# Side-chain swaps in a minibinder for a plant glutathione S-transferase

The target is a probable glutathione S-transferase from Mesangiospermae.

Target sequence: MAEVKLLGLRYSPFSHRVEWALKIKGVKYEFIEEDLQNKSPLLLQSNPIHKKIPVLIHNGKCICESMVILEYIDEAFEGPSILPKDPYDRALARFWAKYVEDKGAAVWKSFFSKGEEQEKAKEEAYEMLKILDNEFKDKKCFVGDKFGFADIVANGAALYLGILEEVSGIVLATSEKFPNFCAWRDEYCTQNEEYFPSRDELLIRYRAYIQPVDASK

Starting binder: SNRELRERLEGIRRGVRLMLGPDSPYAAVLRSDRELLRAVRRLLRRIRAALRRGAGRDDDDDPSDEAEAEARALRSRFDDLAFEAFWESLGS

Predicted structure:
């Protein structure tokens, strides 16, 4: 009788990746919500190195870092595979996941920073969008014909990018500039909706952190 | 004129004070970064001192230009630190 707990935040893309993977595997788990302002003793004990969510606790063993946890879930639980079996396809999935992960801070900083730092962040985000737009010219998923590991890791640049665009009024990913990326994101959001948190709850939460561009006074 | 100087300085002061609000996205950063809190308080003191002095010198001594430049630097640092704290809190 396996016990599975997830330390996380309902509105974090990193916690969302883990919940998505657990749902794909049909794994029942207890969600333990952390407080942004006060990290709990449990979190500090479970991830003493980075002191960050998400942490998967499986039969008392703590697994940290969302991408590490995704691979653990794919190996530890039966169900539809998240990573491909072919070694080359696995390498591609890990490459694209790492690429998108490395761009995550810049994508999000585009909506939080101002002035020169914001413009630098936008340039890096546009670089990512151009590269992904080219990749999705001939592909429906990062690897193969099914949404998998890299697509799950890309949630912050897909679902959450759309949330950030809506709450801020800043639009980075337009169909005029990035038609293939936008087509991929539309299908991504449509086919994976059952694994997403409530859109209304995400909008409410992120409005607390971002001022709209047209809210001048 | 002293009127224009006062209005600029008060505007800068209001902007800096908003960063200190309990609902500000910068609240968590200020609770954990004593040096940054001290820098904000120092700027507020300098603005208050400039408001008492007024514009009594040539253009090279305009205290509102100096206060505005410092406020912009603090605002930029706050925005970056607030983002880093928020980004870190989301996890990895």
């Amino acid at each position: 009788m396996a016990e599975v707990k997830l330390l996380g935040l309902r509105y974090s893309p990193f916690s969302h990746r883990v919940e998505w993977a657990l749902k794909i595997k049909g794994v029942k788990y207890e969600f333990i919500e952390e407080d942004l302002q006060n990290k709990s003793p449990l979190l500090l004990q479970s991830n003493p190195i980075h002191k960050k969510i998400p942490v998967l606790i499986h039969n008392g063993k703590c697994i940290c870092e969302s991408m590490v946890i995704l691979e653990y879930i794919d190996e530890a639980f039966e169900g539809p595979s998240i990573l491909p079996k072919d070694p080359y396809d696995r390498a591609l999935a890990r490459f694209w996941a790492k690429y998108v992960e490395d761009k995550g801070a810049a994508v999000w900083k585009s909506f939080f920073s101002k002035g020169e730092e914001q413009e630098k962040a936008k340039e890096e985000a546009y670089e990512m969008l151009k590269i992904l737009d080219n990749e999705f010219k001939d592909k429906k998923c990062f690897v193969g014909d099914k949404f998998g590991f890299a697509d799950i890791v890309a949630n912050g640049a897909a679902l959450y990018l759309g949330i950030l665009e809506e709450v801020s009024g800043i639009v980075l990913a337009t169909s005029e500039k990035f038609p293939n990326f936008c087509a991929w994101r539309d299908e991504y959001c449509t086919q994976n909706e059952e694994y997403f948190p409530s859109r209304d709850e995400l909008l409410i939460r992120y409005r607390a952190y971002i001022q709209p561009v047209d809210a001048s006074k | 004129s002293n009127r224009e100087l006062r209005e600029r300085l008060e505007g800068i002061r209001r902007g800096v004070r908003l960063m200190l609000g309990p609902d500000s996205p910068y609240a968590a950063v200020l609770r954990s970064d004593r040096e940054l809190l001290r820098a904000v308080r120092r700027l507020l003191r300098r603005i208050r001192a400039a408001l008492r002095r007024g514009a009594g010198r040539d253009d090279d001594d305009d205290p509102s230009d100096e206060a505005e430049a410092e406020a912009r630097a603090l605002r930029s640092r706050f925005d970056d630190l607030a983002f880093e704290a928020f980004w870190e809190s989301l996890g990895s």

All structures and binding effects described here are predicted by computation; none is measured in a laboratory.

1. What happens when the starting binder takes Arg31Lys and Phe83Leu together? Prediction: binding is weaker. In the parent, Arg31 in helix 2 hydrogen-bonds to target Gln37, and Phe83 in helix 4 lies against target Ala105, Trp108, Lys109 and Phe112. The variant has no reliable bound position. Leucine may fill the ring's space poorly, but this pair cannot separate the two swaps.

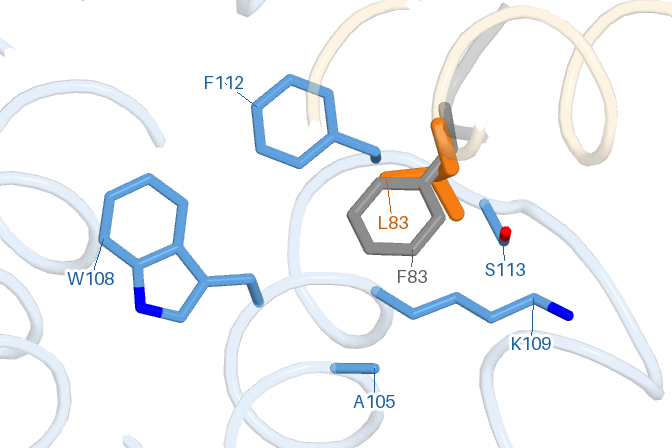
Phe83Leu overlaid on the parent's pose near target Trp108, Lys109 and Phe112, with the old side chain gray, the new one orange and target residues blue. The close-ups each come from a single predicted structure, whose polar contacts are dashed; only those that persist from model to model count as bonds in the text.

2. How does the binder respond to Leu90Arg with Gly91Tyr? Prediction: much weaker binding. Leu90, in helix 4, nestles among target Tyr11, Ser12, Phe14 and Trp108, while Gly91 in the tail only grazes the target. The variant cannot be placed with confidence. A charge among aromatic rings, a bulky ring replacing glycine, or both could be responsible.

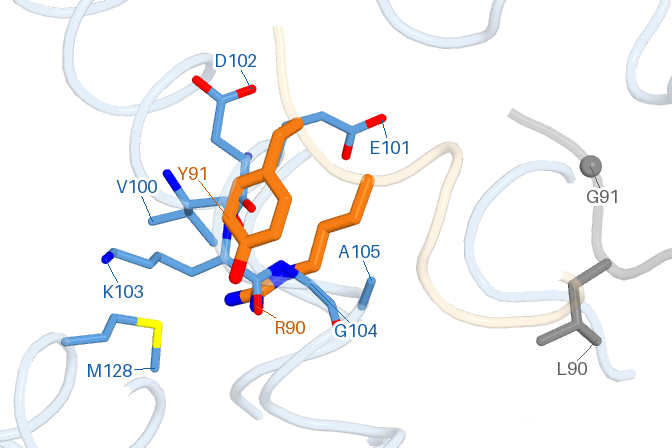
Leu90Arg and Gly91Tyr overlaid on the parent's pose, with target Asp102, Lys103 and Gly104.

3. What do Phe86Glu and Ser92Phe do? Prediction: binding becomes much weaker. Phe86, in helix 4, meets target Trp108, Phe112, Tyr206 and Tyr209. Terminal Ser92 hydrogen-bonds to target Ile53, Glu65 and Ser66. No dependable pose remains, plausibly because the pair puts a charge in an oily site and a large ring in a polar one.

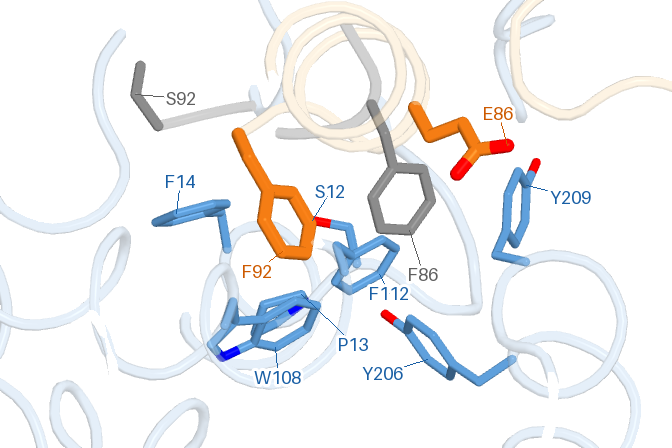
Phe86Glu and Ser92Phe overlaid on the parent's pose, with target Phe14, Trp108, Phe112 and Tyr209.

4. What is the effect of Arg31Ser alone? Prediction: binding is about the same. The short serine loses the hydrogen bond to target Gln37 and finds no lasting partner, so that bond seems to contribute little. The parent stays.

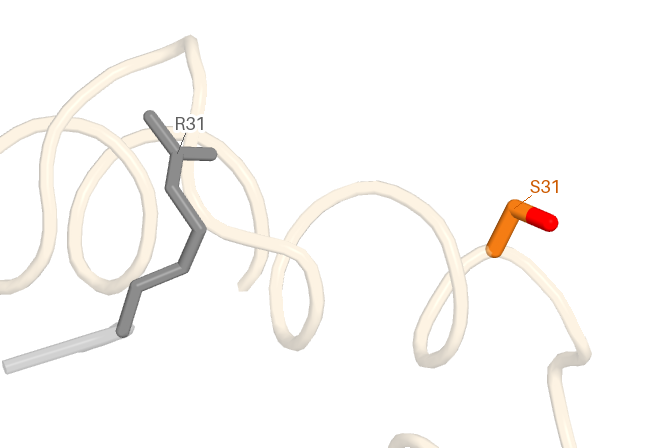
Arg31Ser, with the parent overlaid on the new pose and no target residue near enough to draw.

5. Does Ile12Leu, in helix 1, make a difference? Prediction: binding is stronger, and this variant becomes the parent. Neither side chain touches the target steadily, and the only gain is binder Asp80 resting against target Glu117. The contacts do not explain the result, though leucine's greater preference for helices may help.

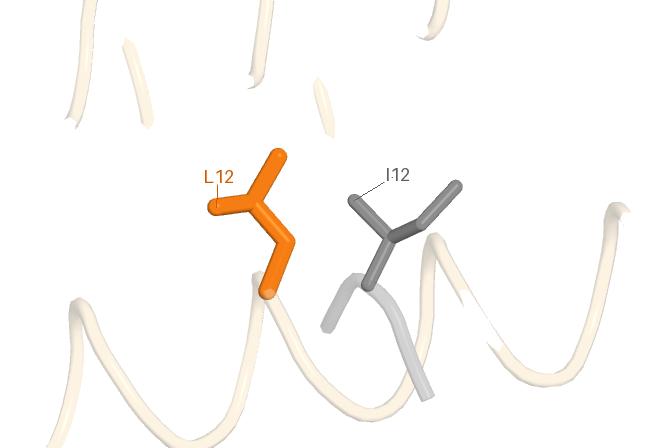
Ile12Leu, with the parent overlaid on the new pose and no target residue within drawing range.

6. How does Phe86Pro fare alongside Leu90Asp? Prediction: the variant binds much more weakly. Both parent side chains lie against the target's aromatic rings, sharing Trp108, and the variant has no trustworthy placement. Proline tends to break helices and aspartate is costly to bury, so either could disrupt this face of helix 4.

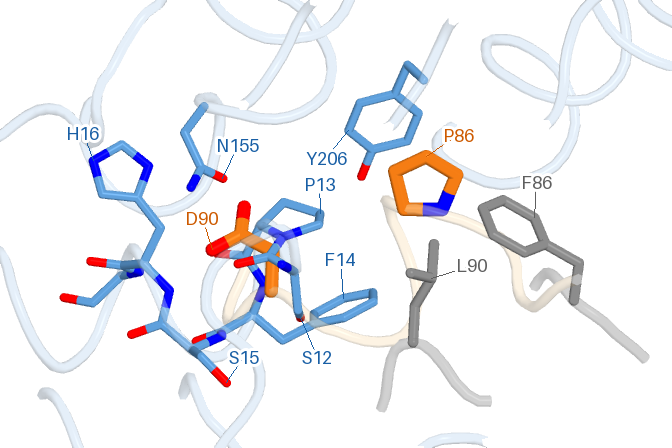
Phe86Pro and Leu90Asp overlaid on the parent's pose, with target Ser12, Pro13, Phe14 and Tyr206.

7. What follows from Trp87Arg and Glu88Gln, both in helix 4? Prediction: binding is much stronger, and both swaps carry forward. Trp87 leaves target Phe14, Gly104, Ala105 and Trp108, and the salt bridge from Glu88 to target Lys52 goes. Neither replacement makes steady contact, and binder Asp80 loses target Ser113 and Glu117. However, binder Leu18 and Met19 now reach target Pro212, and binder Pro25 reaches target Ala208. The binder may settle into a better overall fit, though neither swap can be credited alone.

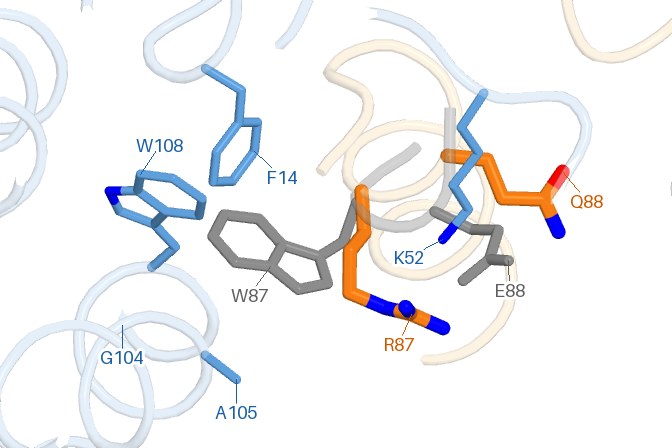
Trp87Arg and Glu88Gln beside target Phe14, Lys52, Ala105 and Trp108.

8. What does Ser89Asn do to helix 4's grip? Prediction: weaker binding. Ser89 hydrogen-bonds to target Tyr209 and, through its backbone, to target Tyr11. Asparagine touches target Leu36 and Tyr209 but makes neither bond, and binder Asp79 now sits near the like charge of target Glu117. The small hydroxyl probably fits this spot better than an amide.

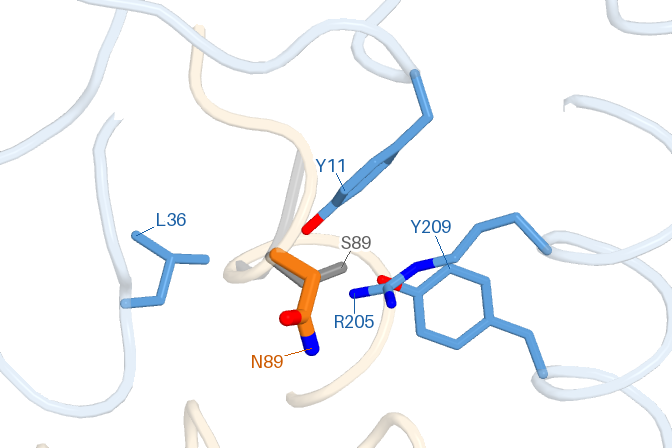
Ser89Asn with target Tyr11, Leu36, Arg205 and Tyr209.

9. How do Pro25Ala and Asp79Thr work together? Prediction: binding is stronger, so both join the parent. In the loop before helix 2, alanine keeps proline's contacts with target Ala208 and Tyr209. In helix 4, Thr79 still touches target Phe112 and Ser113, but its hydrogen bond goes to the backbone of Phe112, whereas aspartate's goes to that of Lys114. Binder Arg31 also settles against target Gln37. Removing a negative charge near target Glu117 may help, but the swaps are not tested separately.

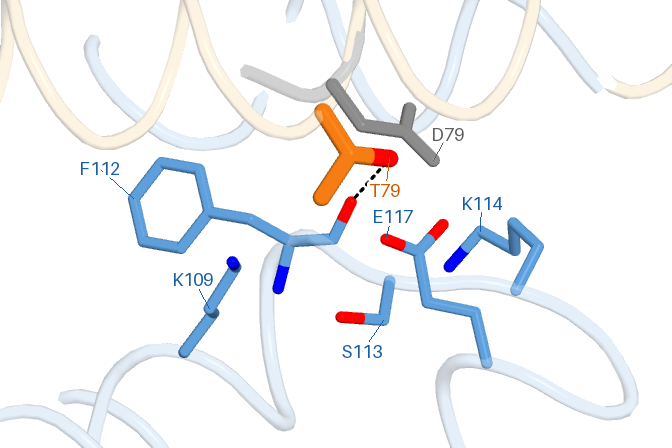
Asp79Thr near target Phe112, Ser113, Lys114 and Glu117.

10. What comes of Tyr26Trp with Thr79Tyr? Prediction: binding is weaker. In helix 2, Trp26 keeps target Tyr209 and Pro212 and adds Phe112, but loses tyrosine's hydrogen bond to the Tyr209 backbone. Tyr79 gives up the bond to target Phe112 and reaches toward Lys114, Glu117 and Val213. Binder Arg75 trades its hold on target Lys114 and Ser216 for a salt bridge with Glu117. The added bulk apparently does not repay the lost hydrogen bonds.

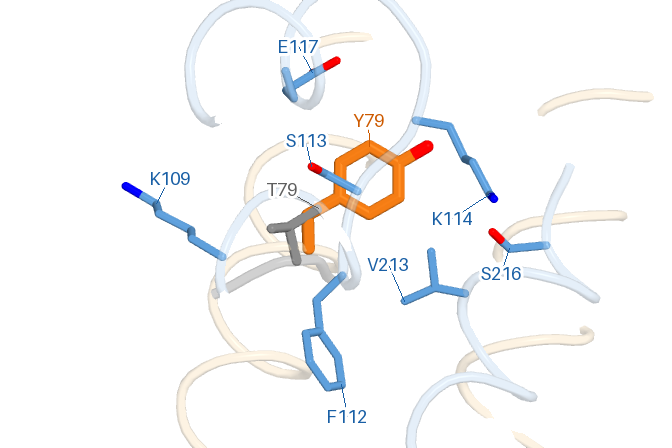
Thr79Tyr among target Phe112, Ser113, Lys114, Glu117 and Val213.

11. What does Arg31Lys do by itself? Prediction: binding is essentially unchanged, and arginine stays. Lysine touches target Gln37 without hydrogen-bonding to it, which again suggests that the bond is dispensable. This points to Phe83Leu as the likelier cause of variant 1's loss, although the parent now differs.

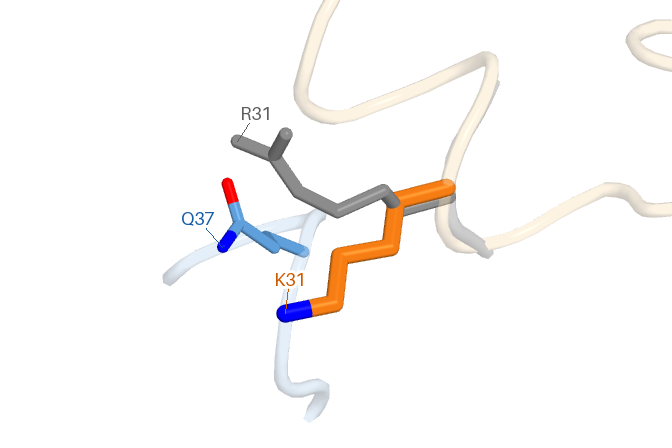
Arg31Lys beside target Gln37.

12. How does the target receive Phe86Trp? Prediction: binding gets weaker. Tryptophan meets the same target residues as phenylalanine: Trp108, Phe112, Leu164, Tyr206 and Tyr209. Those contacts alone do not explain the drop, but the larger ring may fit the site less comfortably.

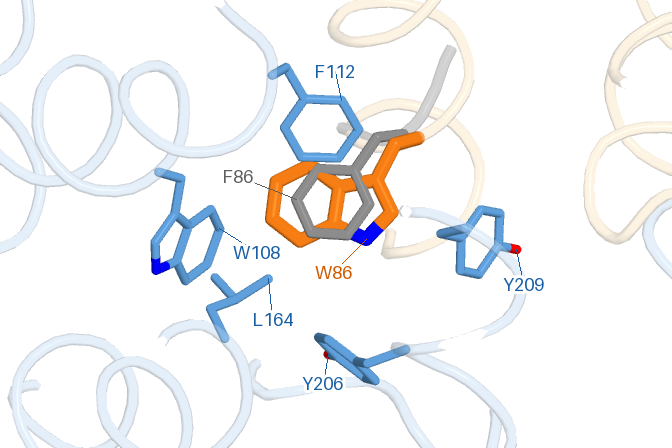
Phe86Trp among target Trp108, Phe112, Leu164, Tyr206 and Tyr209.

13. What is the result of Arg14Pro in helix 1? Prediction: binding is much weaker. Arg14 hydrogen-bonds to the backbone of Ala215 and Lys217 at the end of the target chain. With proline, the binder's position is uncertain. Proline cannot donate those bonds and may also kink the helix, so the damage could be to the fold as well as the interface.

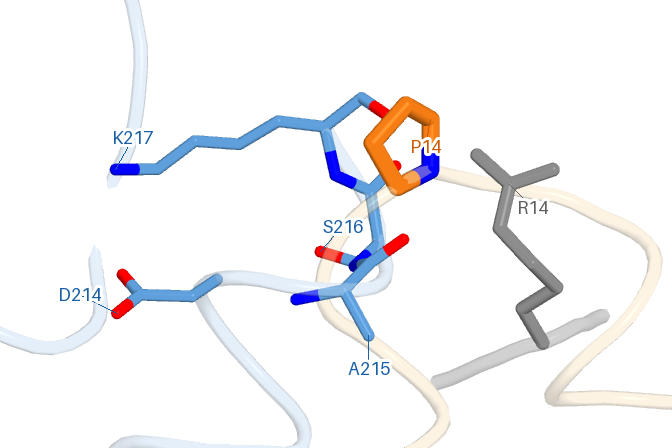
Arg14Pro overlaid on the parent's pose, near target Ala215, Ser216 and Lys217.

14. What if Phe86Gly is paired with Arg87Trp? Prediction: binding weakens greatly. Gly86 only brushes target Trp108 and Tyr209, vacating the aromatic site. Where Arg87 just skims target Ala105, tryptophan regains Phe14, Gly104, Ala105 and Trp108. Contact with target Tyr209 passes from binder Ser89 to Leu90. The restored ring does not make up for the loss, and given variant 7 it may even add to it.

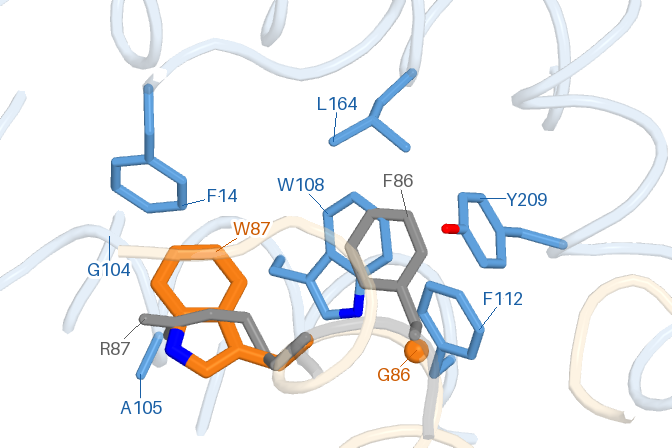
Phe86Gly and Arg87Trp with target Phe14, Ala105, Trp108, Phe112 and Tyr209.

15. How does Leu90Ile compare with the parent? Prediction: binding stays about level, and leucine is kept. Isoleucine retains target Tyr11, Pro13, Phe14 and Trp108, plus the backbone hydrogen bond to Ser12. It adds contact with target Tyr209, while binder Ser89 loses its bond to that residue. The site seems to accept either branched hydrophobic side chain.

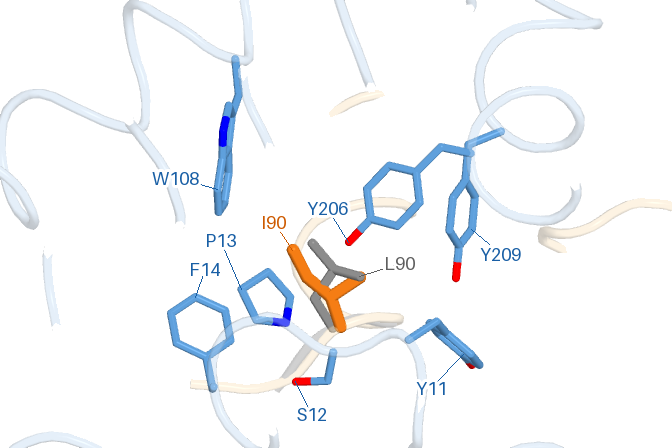
Leu90Ile among target Tyr11, Pro13, Phe14, Trp108 and Tyr209.

16. What does Ser92Asn change at the binder's tip? Prediction: binding is much the same, so serine remains. Asparagine preserves the hydrogen bonds to target Ile53, Glu65 and Ser66 and also leans against Lys52 and Glu65. Much of this attachment uses the binder's backbone, which may explain why either small polar residue serves.

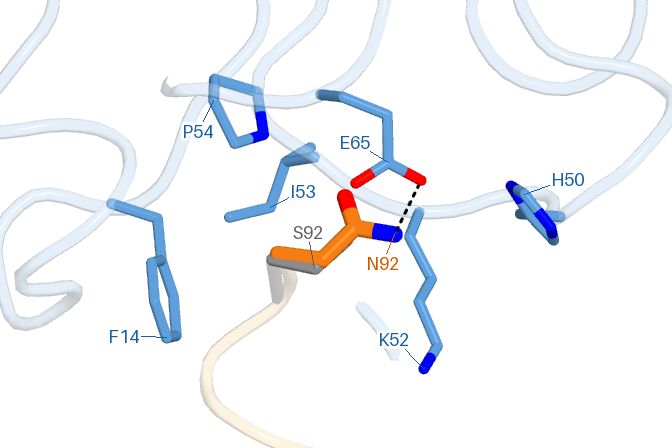
Ser92Asn near target Lys52, Ile53 and Glu65.

The best design is variant 9, which carries Ile12Leu, Pro25Ala, Asp79Thr, Trp87Arg and Glu88Gln. Its interface is modelled with confidence, and its predicted binding is much stronger than that of the starting binder.

Final binder: SNRELRERLEGLRRGVRLMLGPDSAYAAVLRSDRELLRAVRRLLRRIRAALRRGAGRDDDDDPSDEAEAEARALRSRFTDLAFEAFRQSLGS

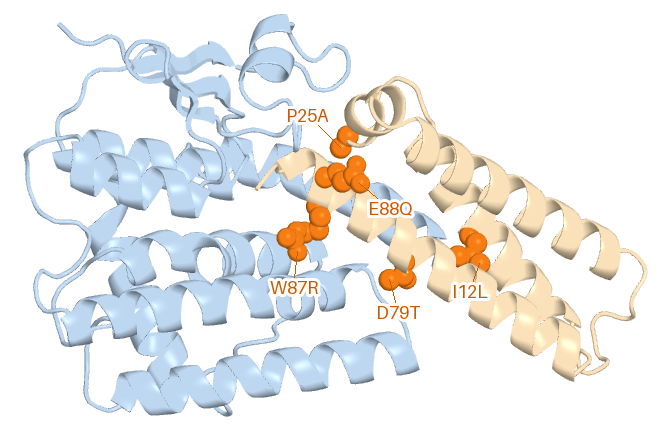
The whole final complex, with the target pale blue, the binder pale orange and the side chains that differ from the start as orange spheres.

The predictions favor a hydrophobic face on binder helix 4, set against the target's aromatic surface around Trp108. That means phenylalanine at 86, where even tryptophan does less well, probably phenylalanine at 83, and leucine or isoleucine at 90. They also favor Arg87 with Gln88 over the original tryptophan and glutamate, despite the direct contacts given up.

Around this core, the favored binder uses well-placed hydrogen bonds: Ser89 and Tyr26 to target Tyr209, Thr79 to the backbone of target Phe112, Arg14 to the target's chain end, and serine or asparagine at 92 to target Ile53, Glu65 and Ser66. Binder Leu18, Met19 and Ala25 extend the nonpolar contact to target Pro212 and Ala208. Leucine is preferred at 12, away from the interface, while position 31 accepts arginine, lysine or serine.

The predictions argue against proline in the contacting helices and asparagine at 89. On evidence from paired swaps only, they also discourage charges at 86 or 90, glycine at 86, and larger rings at 26, 79, 91 or 92.